Engineer: The target is a DUF2868 domain-containing protein from an unclassified Pseudomonas: MVTGPSASESQGALLVAIELDNQQPWPPELPDSVVNAGILDSRESRRTLLDQLTRYPPARLAIACDPRRSPDRGSLALIAELARCATATRIWLLPAPTGQALDADRLEDWHTALQQLELHWTDSAPMTWLESGHD

The starting minibinder is: MRISRAAYLKLRAFVDRVVENGTDEEFRLLAAALWAVIETDGGLSPAQRERGQIVLNYFVVLYGIDPEEYREEYGEPTEEALALARAVFDD

The two are predicted to dock like this:
């Protein structure tokens, strides 16, 4: 039975989302080499992933975030601690659902907060970078 | 990671122990004091600031504590709160 974390233990690349609502299409299509850690929408799931990443640090971590709302302290704290576990981290600011536009003030809030954390963000799915480390 | 894995796990265990052994108000006060110390104390080294921020982040992430809720009540850090926060880092 292959229920263990053998793929994630051998993976250099991991994708995770924080606090997505049901309007976001998830999971994205992923290269075979990239592991999807799911959505961290509970304290238990956050604890479980943080424990896993301290044991099996990924080389590359992408954290998907919904920029329709300003980042709160909890989200930024989680991002900071997840990023501390990885060799390289990128933040994927998800596009608005079809028919909606992102508020420029919310996007600026994310840009400012992530700049303070010294984290790179992109509005495109970072799948090439996750797979190979290159854009 | 800027700190060793052993130091990281030690900080995790500290937070769990404080919550396990204290009252809700006591660990919320500690979280608020840590935040106030990190923001205001010019005597902390960069390593101490990082340790303090890690501990604060764990209160926030793993226990849902919002140190801003206590900011109005506690204001500037007291000497007792500072001593408690500093003991966290000096091990």
């Amino acid at each position: 039975m292959v229920t263990g974390p053998s793929a994630s233990e051998s993976q250099g690349a991991l994708l995770v989302a924080i606090e997505l609502d049901n309007q976001q299409p998830w999971p994205p299509e992923l290269p075979d080499s990239v592991v999807n850690a799911g959505i961290l929408d509970s304290r238990e799931s956050r604890r479980t992933l943080l424990d896993q990443l301290t044991r099996y640090p990924p080389a590359r971590l992408a954290i998907a975030c919904d920029p329709r709302r300003s980042p709160d302290r909890g989200s930024l704290a989680l991002i900071a601690e997840l990023a501390r576990c990885a060799t390289a981290t990128r933040i994927w600011l998800l596009p608005a659902p079809t028919g909606q536009a992102l508020d420029a003030d919310r996007l600026e809030d994310w840009h400012t907060a992530l700049q303070q954390l010294e984290l790179h963000w992109t509005d495109s799915a970072p799948m090439t970078w996750l797979e190979s480390g290159h854009d | 990671m800027r700190i060793s894995r052993a130091a990281y796990l030690k900080l995790r265990a500290f937070v769990d122990r404080v919550v396990e052994n204290g009252t809700d108000e006591e660990f919320r006060l500690l979280a608020a004091a840590l935040w106030a110390v990190i923001e205001t104390d010019g005597g902390l080294s960069p390593a101490q600031r990082e340790r303090g921020q890690i501990v604060l982040n764990y209160f926030v992430v793993l226990y849902g504590i919002d140190p801003e809720e206590y900011r109005e009540e506690y204001g500037e850090p007291t000497e007792e709160a500072l001593a408690l926060a500093r003991a966290v880092f000096d091990d």

Analyst: All structures and binding outcomes here are computed, not measured.

Engineer: Binder R5, in helix 1, hydrogen-bonds to target T54's backbone and lies against target R55, a like charge. Binder P67, in helix 4, rests on target R73. Would R5Y with P67Q leave binding unaffected?

Analyst: No, predicted binding drops sharply, and the binder has no reliable placement. Either lost contact could be responsible.

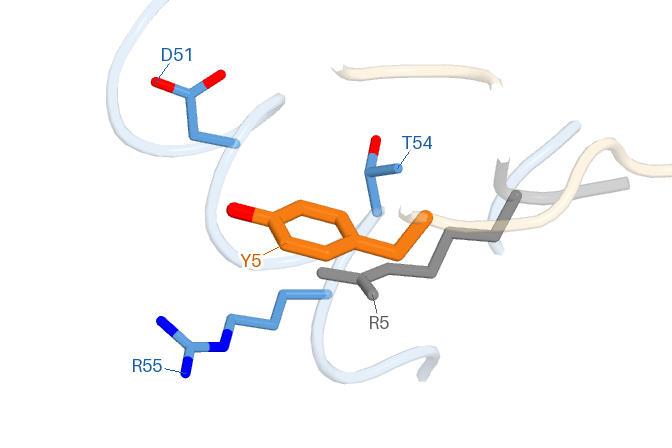
R5Y near target D51, T54 and R55, with the old side chain gray, the new one orange and target residues blue. In every panel, a dashed line is a polar contact in that particular model; the text follows the consensus of the predictions, so the two can differ.

Engineer: Binder M1, in a loop, grazes target R84, and L62, in helix 3, sits against target R47. Would M1E with L62D strengthen the grip?

Analyst: No, the modelled grip is much weaker. D62 forms salt bridges with target R43 and R47, but E1 makes no lasting contact and binder W35 leaves target R73. Charge pairing may not make up for leucine's nonpolar packing.

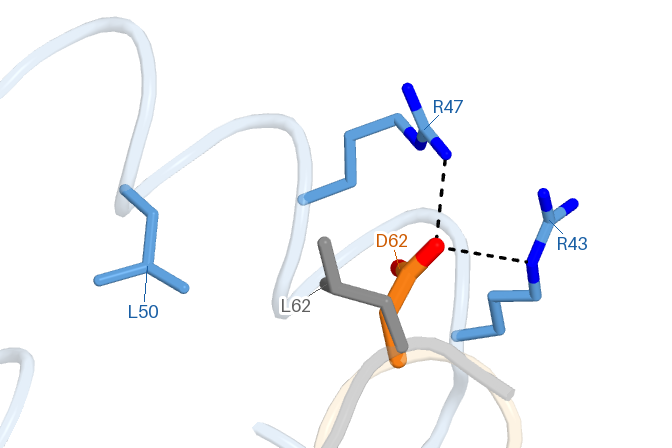
L62D beside target R43, R47 and L50.

Engineer: Binder V61, in helix 3, nestles among target R46, A77 and L78, while loop residue G64 brushes target R43. Say we make V61T and G64I. Gain, loss or no real change?

Analyst: A large predicted loss, with no dependable pose. Threonine may be too polar for that patch, or isoleucine may strain the loop.

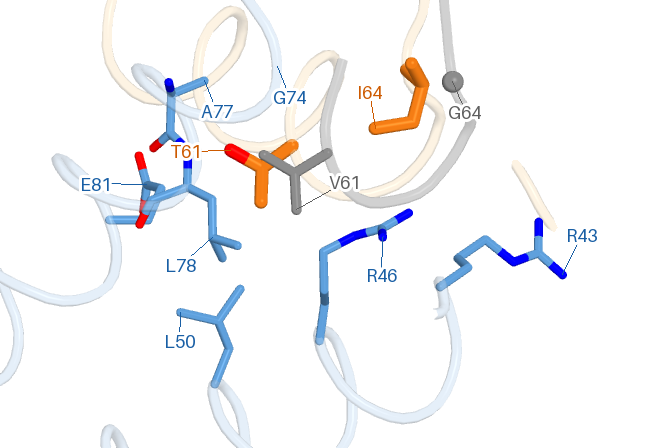
V61T and G64I with target R43, R46, A77 and L78.

Engineer: Binder Y58, in helix 3, lies against target E81. Is binding unchanged by Y58H plus V61Q, replacing the valine on target A77 and L78?

Analyst: No, computed binding falls steeply and the docking is uncertain. Both candidates with a polar residue at 61 fare badly, suggesting a nonpolar site, though neither isolates it.

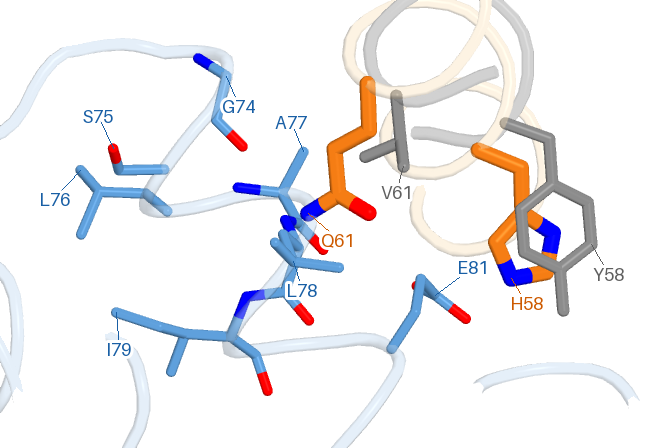
V61Q and Y58H overlaid on the earlier pose, near target A77, L78 and E81.

Engineer: Binder N57, in helix 3, touches target A77 and hydrogen-bonds to target E81. L30, in helix 2, has no lasting target contact. Would L30F with N57D tighten binding?

Analyst: No, it is predicted to weaken greatly. D57 gains a salt bridge to target R84, but binder P67 slips off target R73. Trading the hydrogen bond for a negative charge beside E81 probably hurts, though F30 could also disturb the fold.

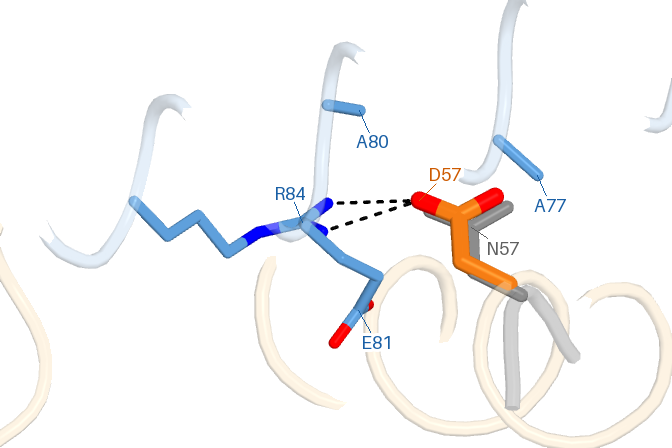
N57D among target A77, A80, E81 and R84.

Engineer: Binder V60, in helix 3, rests on target R73 and A77, and P67 shares that arginine. What do V60Q and P67A bring?

Analyst: A large modelled loss. Q60 only skims its partners, while binder A67 and W35 lose R73. Despite new contacts from binder Y58, V61 and D66, the nonpolar cover around that arginine seems to loosen.

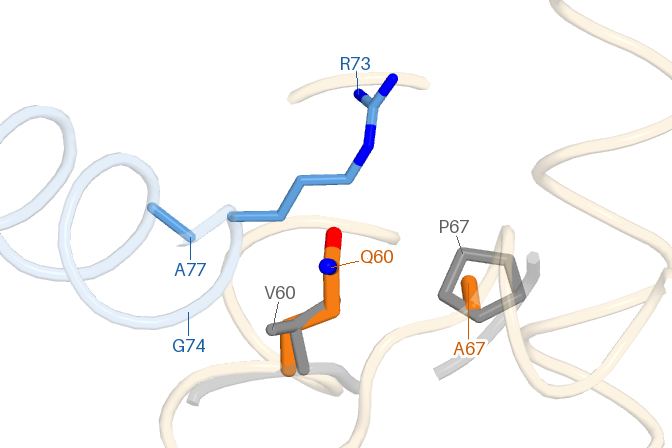
V60Q and P67A near target R73, G74 and A77.

Engineer: Binder E26, in helix 2, makes no regular target contact, and Y58 leans on target E81. Would E26Q with Y58N leave binding as it is?

Analyst: No, predicted binding rises, and this candidate becomes the template. N58 hydrogen-bonds to E81, plausibly because a small amide suits the carboxylate. Q26 stays off the target, but may contribute by removing a negative charge.

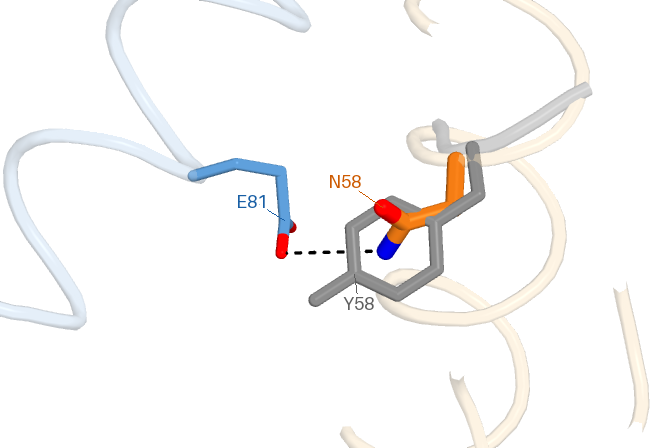
Y58N beside target E81.

Engineer: Would V60N, replacing the valine on target R73 and A77, strengthen the grip alongside D90E, at a helix 5 position without target contacts?

Analyst: No, the computed grip weakens severely. N60 makes only glancing contact, binder R5 loses its hydrogen bond to target T54, and binder M1 leaves target R84. The binder may shift as a whole, through either edit.

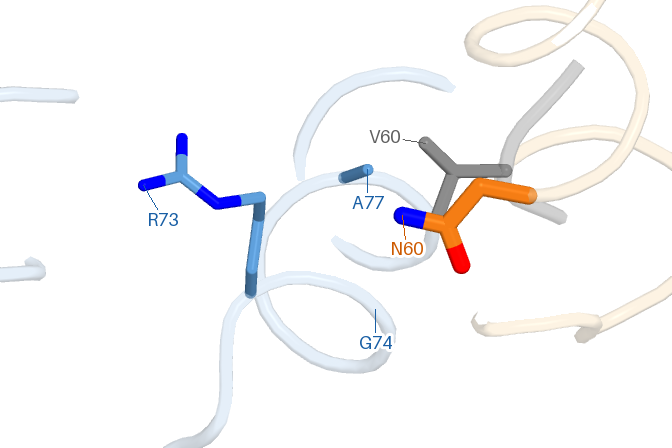
V60N near target R73, G74 and A77.

Engineer: Say we make N58L, replacing the hydrogen-bond partner of target E81, and R71Y, at a helix 4 position with no target partner. Gain, loss or neither?

Analyst: No real predicted change, so the template stays. L58 just brushes target L50, and binder Y8 also loses a hydrogen bond to E81. Those bonds appear dispensable here, so N58's bond may not explain the earlier gain.

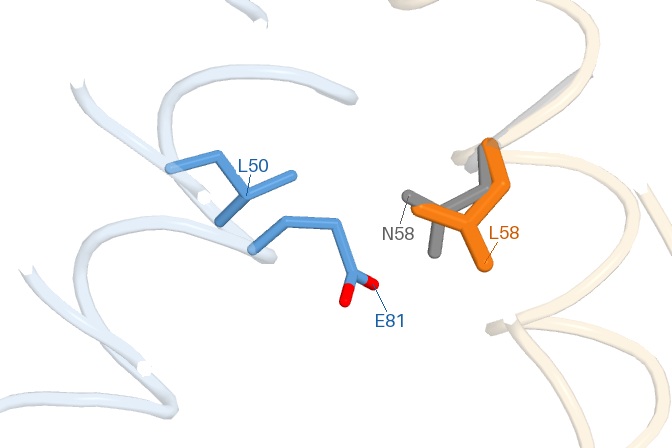
N58L with target L50 and E81.

Engineer: Binder G42 is a loop residue without lasting target contact. Is binding unaffected by G42P plus V60N, at the valine on target R73 and A77?

Analyst: Yes, essentially unaffected in the prediction, and the template is kept. N60 again only skims the target, so valine's packing is not always required. Proline might compensate by stiffening the loop, but the contacts don't explain it.

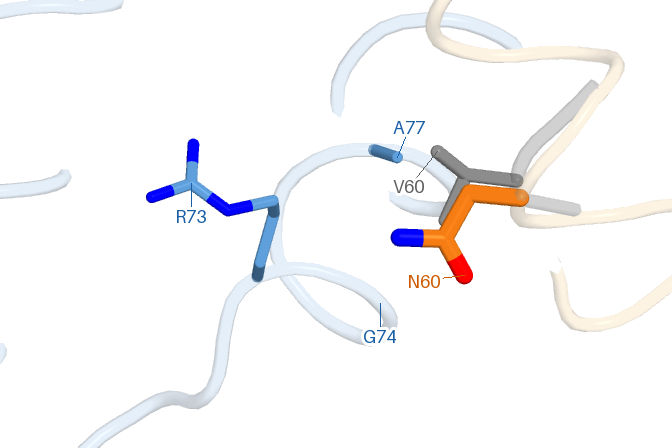
V60N beside target R73, G74 and A77.

Engineer: Would the same V60N, facing target R73 and A77, strengthen binding with L30A, which sits off the interface?

Analyst: No, expected binding is far weaker, with no settled pose. Since N60 can be tolerated, shrinking L30 may undermine the binder's own packing.

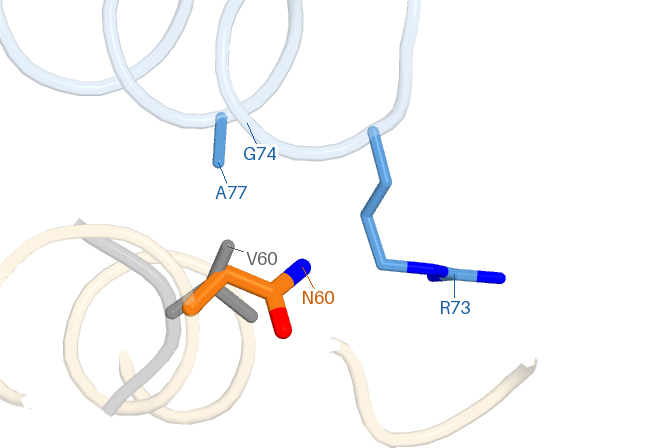
V60N superimposed on the earlier pose, near target R73, G74 and A77.

Engineer: In helix 3, binder I54 contacts target R84 and L62 contacts target R47. Gain or loss from I54Q with L62W?

Analyst: A heavy predicted loss, leaving the placement unclear. Both aliphatic residues probably pack against the arginines' carbon chains, which a polar amide or bulky ring may do less well.

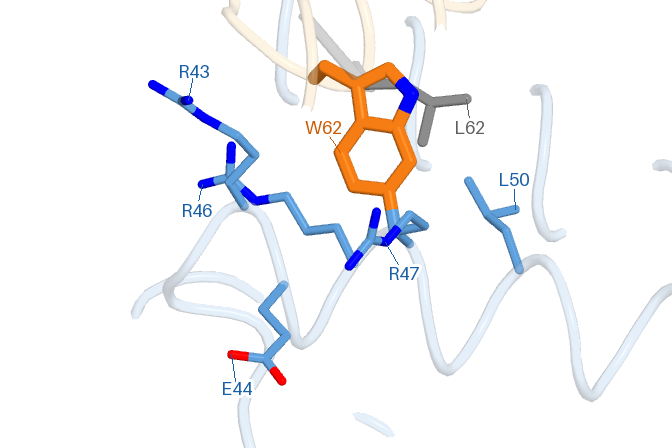
L62W near target R43, R46, R47 and L50.

Engineer: Binder F27, in helix 2, has no regular target partner, while P67 meets target R73. Would F27K with P67A leave binding intact?

Analyst: No, modelled binding drops a long way, and no trustworthy pose emerges. Removing the proline could cost both packing and backbone rigidity, though lysine may also unsettle helix 2.

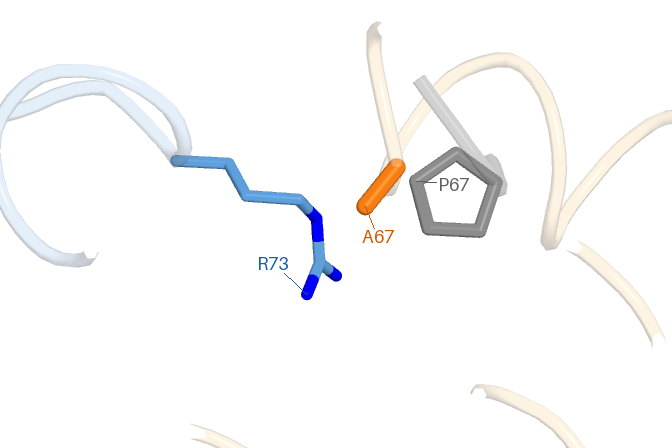
P67A laid onto the earlier pose, beside target R73.

Engineer: Binder M1 now rests on target R84, and L62 on target R47. Would M1Y with L62W improve the grip?

Analyst: No, the predicted grip is much poorer. Y1 hardly reaches R84. W62 touches target R47 and D51, and binder R12 gains a hydrogen bond to target T54, but binder Y63 loses its bond to R47. The ring may displace that arginine.

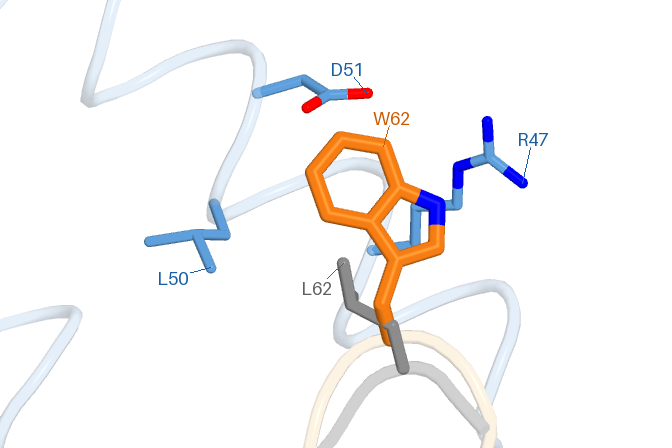
L62W with target R47, L50 and D51.

Engineer: Say we make V61Y and L62W, replacing the valine on target R46, A77 and L78 and the leucine on target R47. Which way does binding go?

Analyst: Far down in the prediction, with no stable docking. Two neighbouring aromatics may be too bulky for helix 3 to seat.

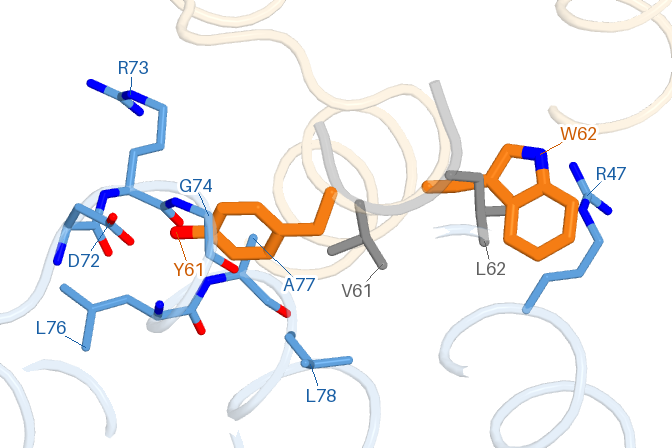
V61Y and L62W overlaid on the earlier pose, near target R47, A77 and L78.

Engineer: Neither binder K10, in helix 1, nor F27 keeps contact with the target. Would K10R with F27A leave binding unaffected?

Analyst: No, computed binding rises, making this candidate the template. Neither new residue engages the target, so contacts offer no explanation. Both favor helices and might help the binder hold its shape.

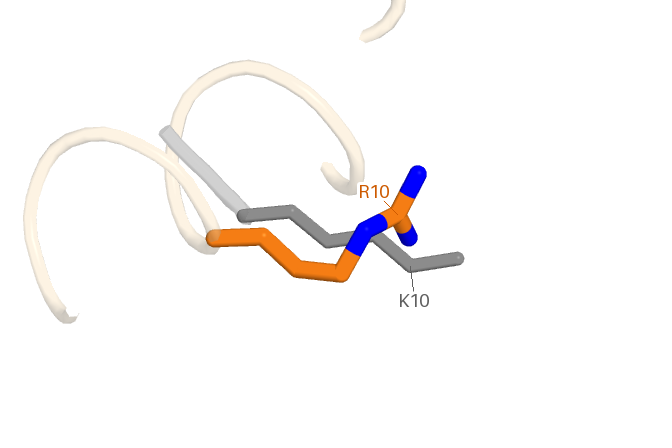
K10R, with no target residue close enough to draw.

Engineer: In helix 3, binder Q53 grazes target E81 and I54 lies against target R84. Would Q53E with I54W strengthen binding?

Analyst: No, it is expected to weaken markedly, and the pose is unresolved. Glutamate could repel E81, or tryptophan could fit poorly against R84.

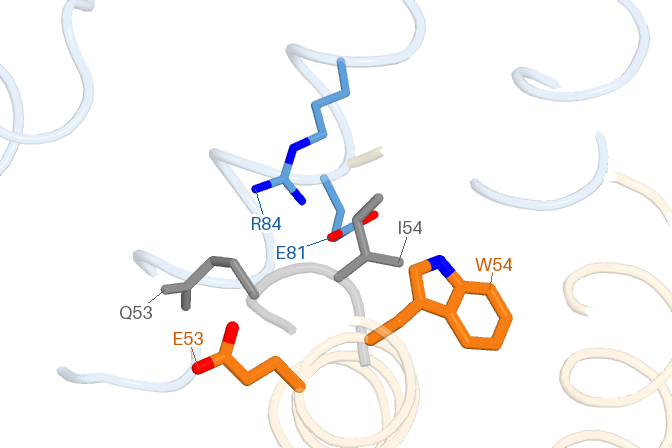
I54W and Q53E near target E81 and R84.

Engineer: Binder R12, in helix 1, forms a salt bridge with target D51, close to the like-charged target R47. Binder L56, in helix 3, brushes target R73. Gain or loss from R12H with L56D?

Analyst: A large computed loss. H12 scarcely reaches D51, and D56 pairs with R73 while binder E68 loses that pairing. One salt bridge is given up and another merely changes hands, which likely contributes.

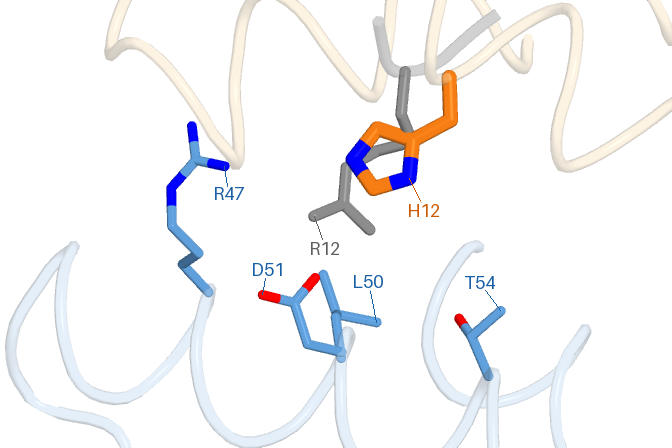
R12H near target R47, D51 and T54.

Engineer: Binder R5 lies against target T54 and hydrogen-bonds to its backbone, and P67 rests on target R73. Is binding unchanged by R5I with P67Q?

Analyst: No, predicted binding falls sharply, without a credible pose. Isoleucine's side chain cannot donate that bond, but both candidates replacing R5 also carry P67Q, so the cause stays open.

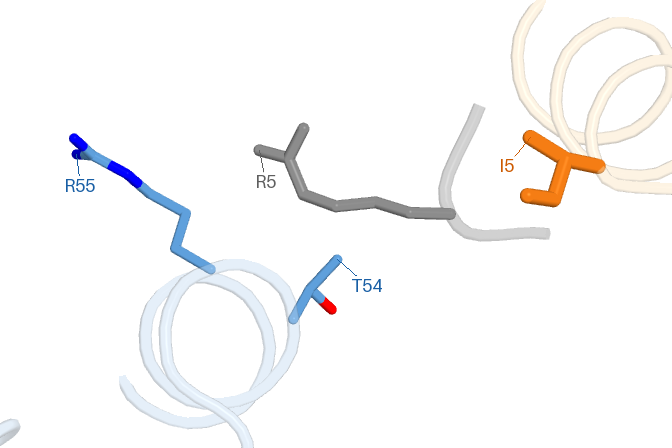
R5I superimposed on the earlier pose, beside target T54 and R55.

Engineer: Which design comes out best?

Analyst: The template carrying K10R, E26Q, F27A and Y58N, predicted to bind far better than the start, with a confidently modelled interface: MRISRAAYLRLRAFVDRVVENGTDEQARLLAAALWAVIETDGGLSPAQRERGQIVLNNFVVLYGIDPEEYREEYGEPTEEALALARAVFDD

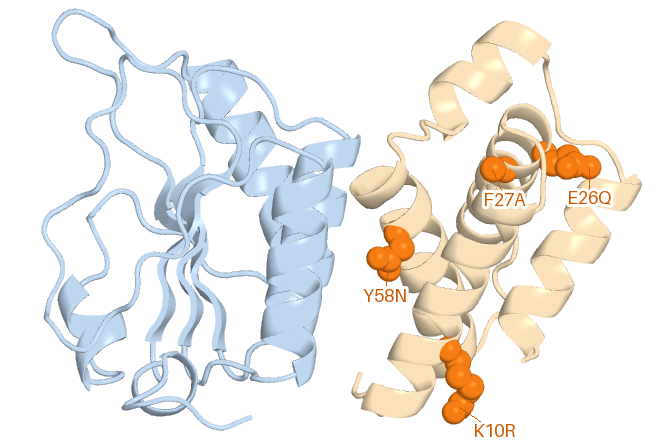
The final complex, with the target pale blue, the binder pale orange and side chains changed from the start as orange spheres.

Engineer: What does this target want from a binder?

Analyst: The predictions favor compact nonpolar side chains along binder helix 3: V61 on target R46, A77 and L78, L62 on target R47, and I54 on target R84. Binder V60, P67 and W35 cover target R73, though asparagine at 60 is tolerated with G42P. Target E81 is met by neutral hydrogen-bonding residues, binder N57, N58 and Y8, with leucine also tolerated at 58.

Around these, the favored design pairs binder R12 with target D51, D16 with target R47, E50 with target R84 and E68 with target R73, while binder R5 bonds to target T54's backbone.

The predictions argue against bulky aromatics at binder 54, 61 and 62, polar replacements there, acids facing target E81, and removing binder P67. Adding a salt bridge to this arginine-rich surface is not enough by itself. Because the edits come in pairs, these preferences are inferences, and positions away from the interface matter too.